# Mutations in a minibinder against RibT

The target is RibT, a riboflavin biosynthesis protein from Leuconostoc. Its site spans helices, strands and loops, mixing hydrophobic side chains with lysines and arginines, and a 94-residue minibinder meets it mainly through its second and third helices.

Target sequence: MLAQARNDNQKTVMGILSLLPGLRELSHLNAEIAWYNGNDARCLYVWQDGAQLQGVLGVEFLSEDIVLIRHVALTPESRTATNYFAMLSEFQNQNQTAFIMGTLDNQKLINKWRKSTSQPIV

Starting binder: MSREEKRETLAGLRAVRAELQKLEKVLLRATGYAGMSVEQVVLDIFRQWEEAGLPPEERSDSPLQRDLKQLLQNVQAAIYFIQFIERKLEAELA

Structure prediction before any mutation:
Amino acid sequence: MLAQARNDNQKTVMGILSLLPGLRELSHLNAEIAWYNGNDARCLYVWQDGAQLQGVLGVEFLSEDIVLIRHVALTPESRTATNYFAMLSEFQNQNQTAFIMGTLDNQKLINKWRKSTSQPIV
Amino acid sequence: MSREEKRETLAGLRAVRAELQKLEKVLLRATGYAGMSVEQVVLDIFRQWEEAGLPPEERSDSPLQRDLKQLLQNVQAAIYFIQFIERKLEAELA
């Protein structure tokens, strides 16, 4: 289940995002959270299995058609190809007309996801 | 853009994408990914992420392999984005 992060998720979202190497320092993590909150085109999503939060997906809507995946984070116990792909596929399902792009760091995963799963634009 | 300009652009994009797909095949072989399962490639991506904070000499891939893997990802991203634009042009010309 992928849902937009709410204010009552904030502590958990920060906890999961801090698992990313560039966001382990609190000052960097706080800056990124502030950046997401600074524009409606920047959205954080929580990825969960029942009551268990497994991940965070951070995106930026660049245009009507283009979405940039800024952050892809899963908890250590949930880091599998299947789980990453399920999260990305659910995001695509919620944004059926969007072309999903990655950053230099995560584009490799986006490319592999796209090749291995059905794509809404195909 | 005129319909004529859209048709010329679509034809050009299709031609360039076909050449990029040839390059993709070369790079899949050069990186060793052509012989790997989906899971094996994703595990290699995870390893690259973990190693990104290490000094270059401590990383598993040689500098050439790192560059080839980066070029592959850039080529694949371009192919997928070109296909997206082709689909938009096809819809507008339909």

All structures and outcomes here are computed predictions, and real binding may differ. Each trial mutates the incumbent, the best binder so far, and is compared with it.

1. Q73Y replaces a helix 3 glutamine that lies against target K108 and hydrogen-bonds to target N111. The predicted loss is large, and the starting design stays. The binder can no longer be placed reliably, perhaps because a rigid ring does not fit here.

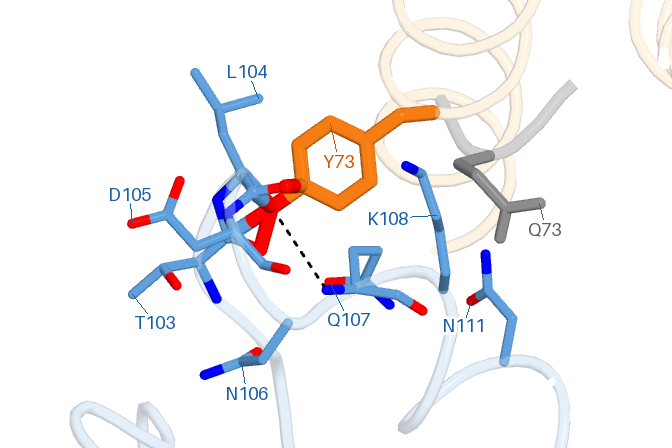
Q73Y near target Q107, K108 and N111, with the old side chain gray, the new one orange and target residues blue. The close-ups each come from a single predicted structure, whose polar contacts are dashed; the description keeps to bonds found in a majority of the models.

2. V38D puts an acid on helix 2, where valine touches target F85 and K112. It comes out far ahead in the prediction and becomes the incumbent. Aspartate keeps both contacts, adding a salt bridge to that lysine and a hydrogen bond to target S116. The gain probably comes from satisfying polar partners that valine cannot.

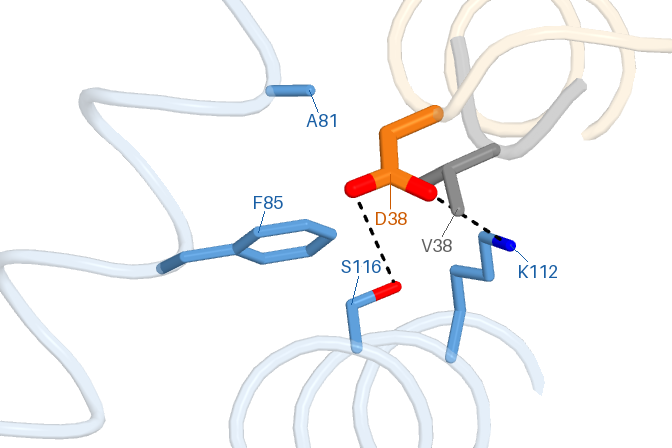
V38D beside target F85, K112 and S116.

3. Q73T, Y80D and A91R all fall on helix 3. The glutamine contacts target Q107, K108 and N111, the tyrosine meets target F99, N111 and R114, and the alanine has no regular partner. The predicted effect is positive, and all three are carried forward. T73 hydrogen-bonds to target K108, D80 forms a salt bridge with target R114, and R91 only grazes target V122. The new charge pair is a plausible contributor, though no mutation is isolated.

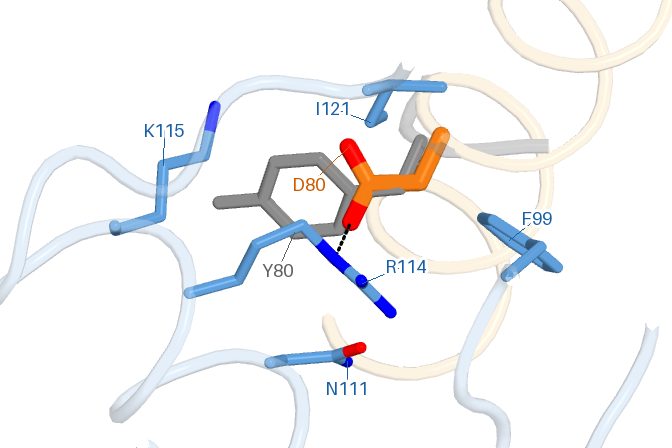
Y80D among target F99, N111, R114 and I121.

4. L43Q changes a helix 2 leucine that makes no lasting contact with RibT. The prediction is essentially unchanged, so the incumbent stays. Glutamine finds no partner either, which probably explains the indifference.

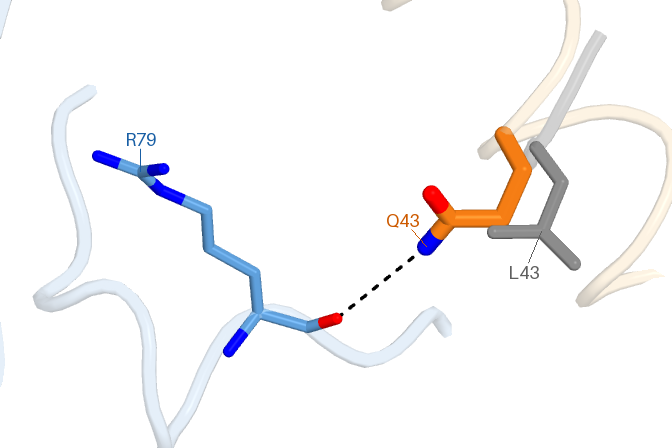
L43Q with target R79.

5. Q76M, F81H and F84M replace a glutamine hydrogen-bonded to target N111 and two phenylalanines covering target I66 and F99. The variant comes out far behind in the prediction. The binder shifts, neither H81 nor M84 reaches target F99, and W49 leaves target L109. Losing the phenyl rings may unseat helix 3, although the lost glutamine hydrogen bond could also matter.

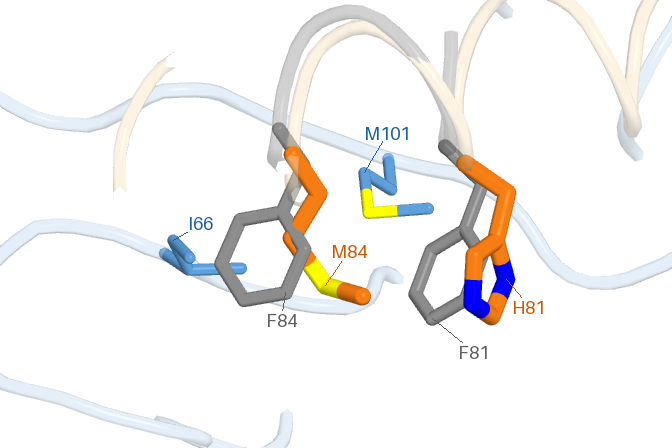
F84M and F81H near target I66 and M101.

6. A77F enlarges an alanine facing target Q107, while F84V shrinks a residue resting on target D65, I66 and F99. Together they are predicted to impair binding severely. F77 reaches target M101 and L104, V84 loses target D65, and the binder moves, breaking the backbone hydrogen bond from T73 to target N111. Redistributing bulk along the helix probably spoils its seating.

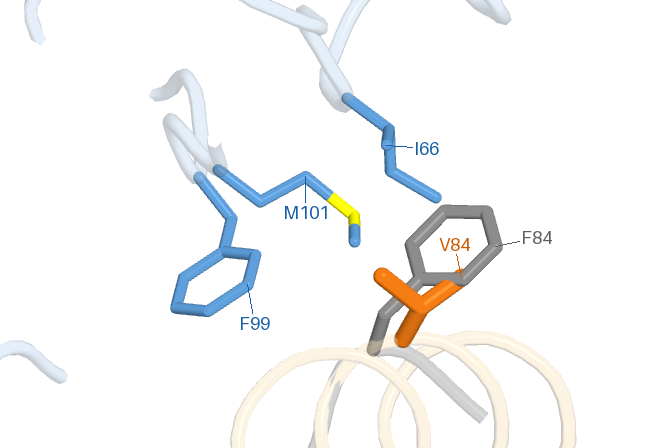
F84V beside target I66, F99 and M101.

7. F81E swaps the ring lying against target I66 and F99 for an acid. The result is a predicted loss. Glutamate retains only target F99, and a carboxylate is presumably a poor cover for this hydrophobic patch.

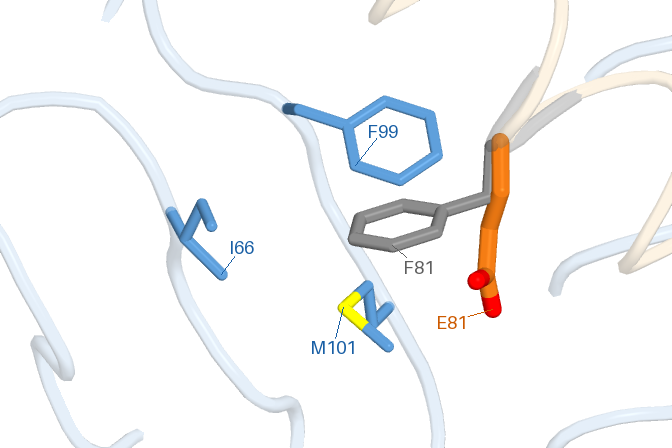
F81E with target I66, F99 and M101.

8. D38S, I45Q and R87Y alter the aspartate paired with target K112, a helix 2 isoleucine against target K108, and a helix 3 arginine that touches target V122 and hydrogen-bonds to the backbone of target I121. The predicted effect is strongly negative. No dependable arrangement of the complex emerges, so contacts cannot apportion blame, but weakening both helices at once may be too much.

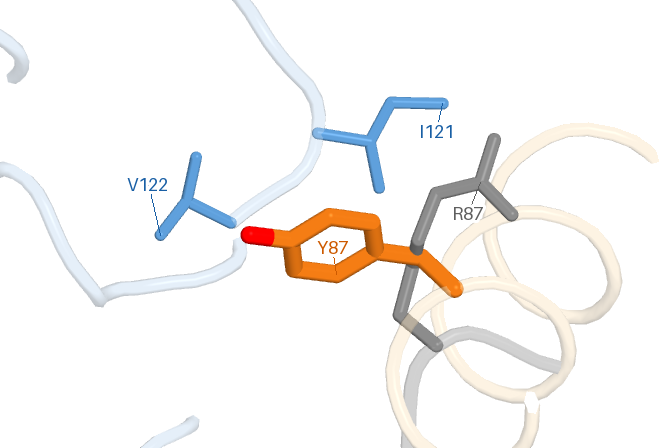
R87Y near target I121 and V122.

9. D38P, Q76Y and F81D replace the binder's partners for target K112 and S116, for N111, and for I66 and F99, respectively. This variant falls far behind in the prediction, and its placement on RibT is uncertain. Proline cannot form the salt bridge, and an acid at binder position 81 has already fared poorly, so several causes are plausible.

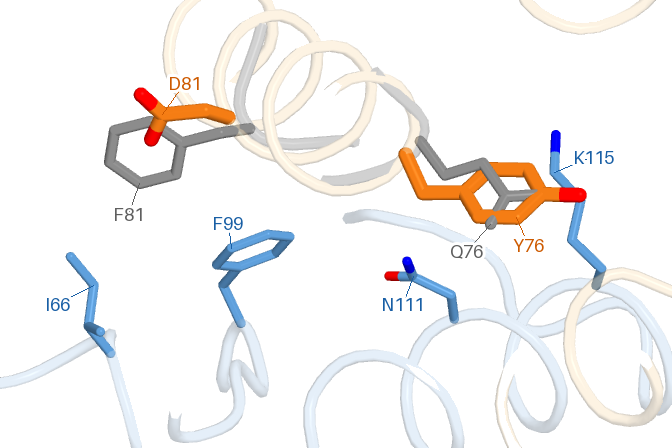
F81D and Q76Y with target I66, F99, N111 and K115.

10. D80N, R87Y and R91K change the acid paired with target R114, the arginine along target I121 and V122, and the arginine brushing that valine. A large predicted loss follows. N80 keeps its neighbours but loses the salt bridge, Y87 retains only target V122, and K91 is disengaged. The missing charge pair and backbone hydrogen bond could both contribute.

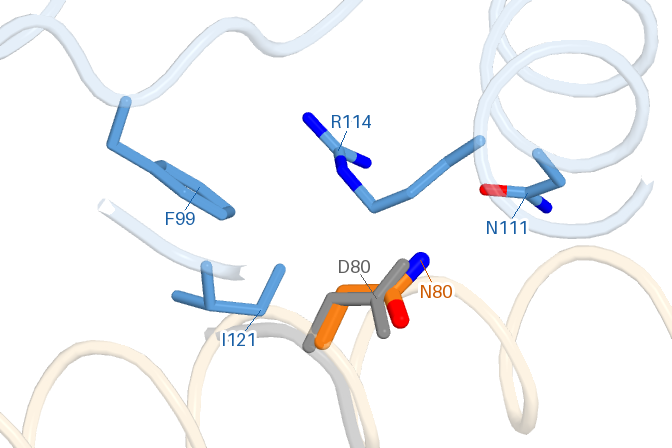
D80N among target F99, R114 and I121.

11. A77Y and R87W put aromatic rings where alanine meets target Q107 and arginine meets target I121 and V122. They are predicted to impair binding greatly. Y77 extends to target M101 and L104, while W87 gives up the arginine's partners and merely skims target T97. As in trial 6, added contacts from a ring at binder position 77 accompany a loss, though neither trial tests that ring alone.

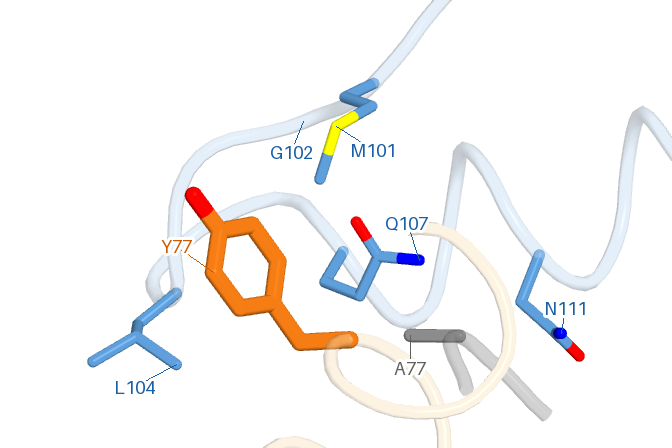
A77Y beside target M101, L104 and Q107.

12. D80E adds a methylene to the acid that pairs with target R114 and touches target F99 and I121. The predicted loss is large. The salt bridge survives, but E80 loses target I121, while F84 loses target I66 and R87 loses target V122. Charge alone seems insufficient, and the longer side chain may disturb the fit of its neighbours.

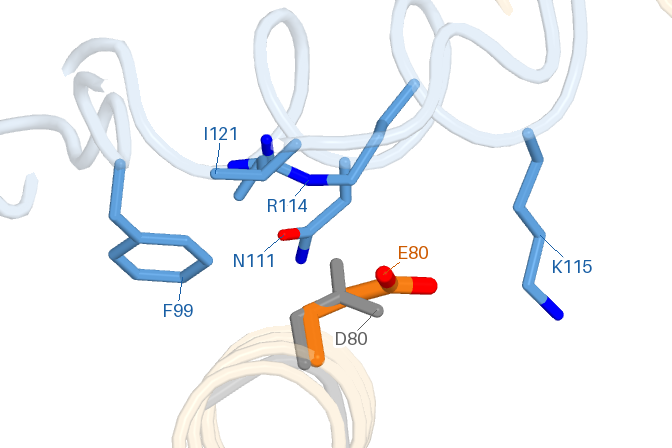
D80E with target F99, R114 and I121.

13. D38E lengthens the acid engaging target K112 and S116, and F81M replaces the ring over target I66 and F99. The pair comes out behind in the prediction. E38 keeps the hydrogen bond to the serine but loses the salt bridge, and M81 touches only target F99. Each preserves the general chemistry, which suggests that shape matters at one or both positions.

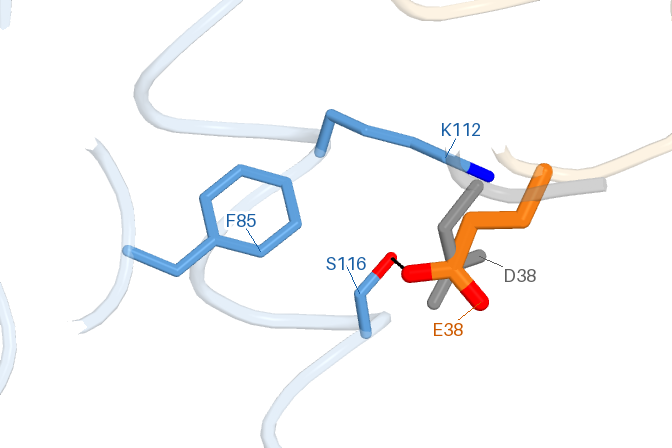
D38E near target F85, K112 and S116.

14. Q76L and D80W substitute hydrophobic residues for the glutamine bonded to target N111 and the aspartate paired with target R114. The predicted effect is negative, leaving the trial 3 design as incumbent. L76 still touches the asparagine, and W80 spreads across target F99, R114, K115 and I121. That broad contact apparently fails to repay the lost hydrogen bond and salt bridge.

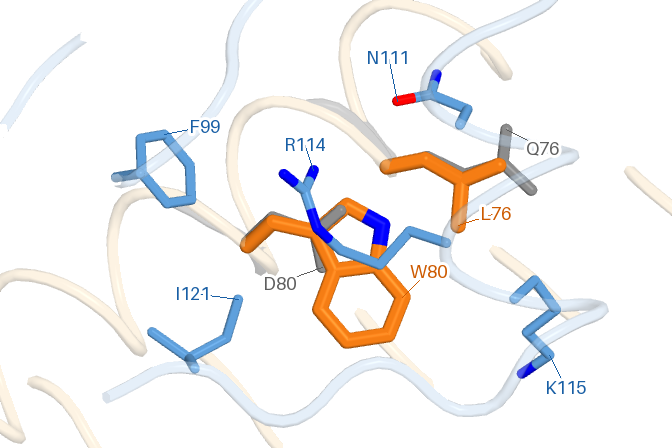
D80W and Q76L among target F99, N111, R114, K115 and I121.

15. L43Q returns alongside F46D on helix 2, where the leucine has no regular partner and the phenylalanine leans on target Y84. The combination gives a predicted gain and becomes the incumbent. Q43 now hydrogen-bonds to the backbone of target R79, D46 lightly contacts target R79 and Y84, and binder E39 and V42 pick up target T80 and Y84, respectively. Since L43Q alone is neutral, F46D seems necessary, perhaps because a smaller, acidic residue lets the helix settle toward the arginine's loop.

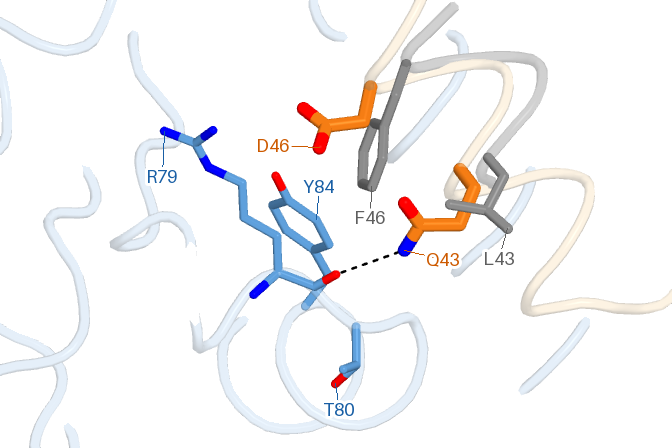
F46D and L43Q beside target R79, T80 and Y84.

16. T73Q, F84V and R87L change the threonine against target Q107, K108 and N111, the ring on target D65, I66 and F99, and the arginine along target I121 and V122. The variant comes out far behind in the prediction and is dropped. Q73 gains hydrogen bonds to target L104 and K108, but V84 loses target D65, L87 makes only glancing contacts, and F81 slips off target F99. Looser packing toward the end of helix 3 probably outweighs the new bonds.

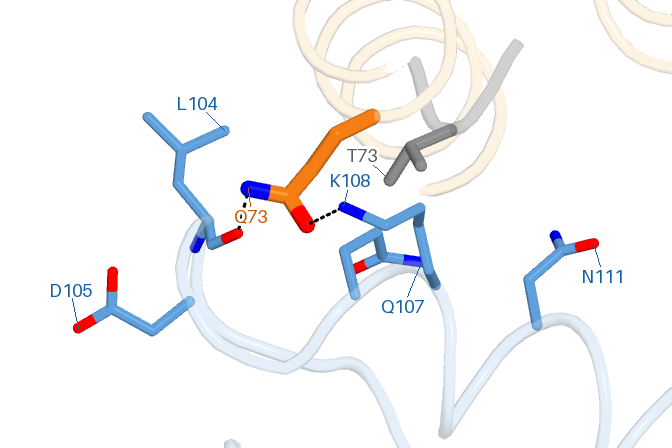
T73Q near target L104, Q107, K108 and N111.

The best design overall comes from trial 15 and carries V38D, L43Q, F46D, Q73T, Y80D and A91R. It is far ahead of the start in the prediction, with a confidently modelled interface.

Final binder: MSREEKRETLAGLRAVRAELQKLEKVLLRATGYAGMSDEQVVQDIDRQWEEAGLPPEERSDSPLQRDLKQLLTNVQAAIDFIQFIERKLERELA

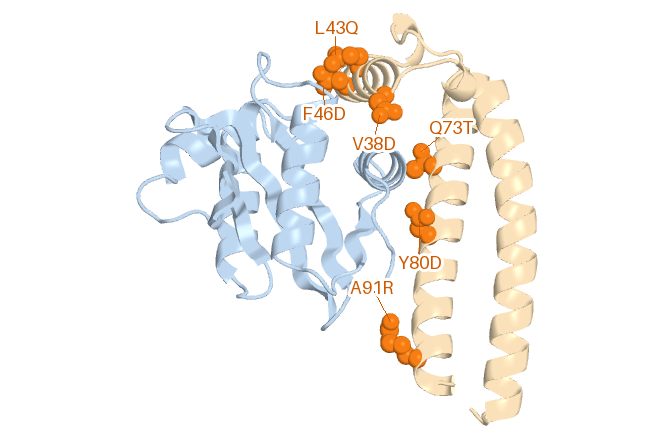
The final complex, with RibT pale blue, the binder pale orange and side chains that differ from the start as orange spheres.

Against RibT, the predictions favor short acids facing basic residues, supported by hydrophobic packing. Aspartate at binder position 38 pairs with target K112, and aspartate at 80 with target R114. Phenylalanines at binder positions 81 and 84 cover target I66 and F99, while R87 follows target I121 and V122, although the evidence for 84 and 87 comes only from combined mutations. Binder T73 and Q76 supply hydrogen bonds to target N111, and the polar pair Q43 and D46 suits the loop around target R79. Binder V41, V42, I45 and W49 provide the nonpolar face of helix 2, and E24 and K88 form salt bridges with target K115 and D65, though none of these is tested alone.

The predictions disfavor tyrosine at binder position 73, an acid at 81 and the longer glutamate at 80. Less certainly, they argue against large rings at 77 or 87 and against replacing D38 or F84.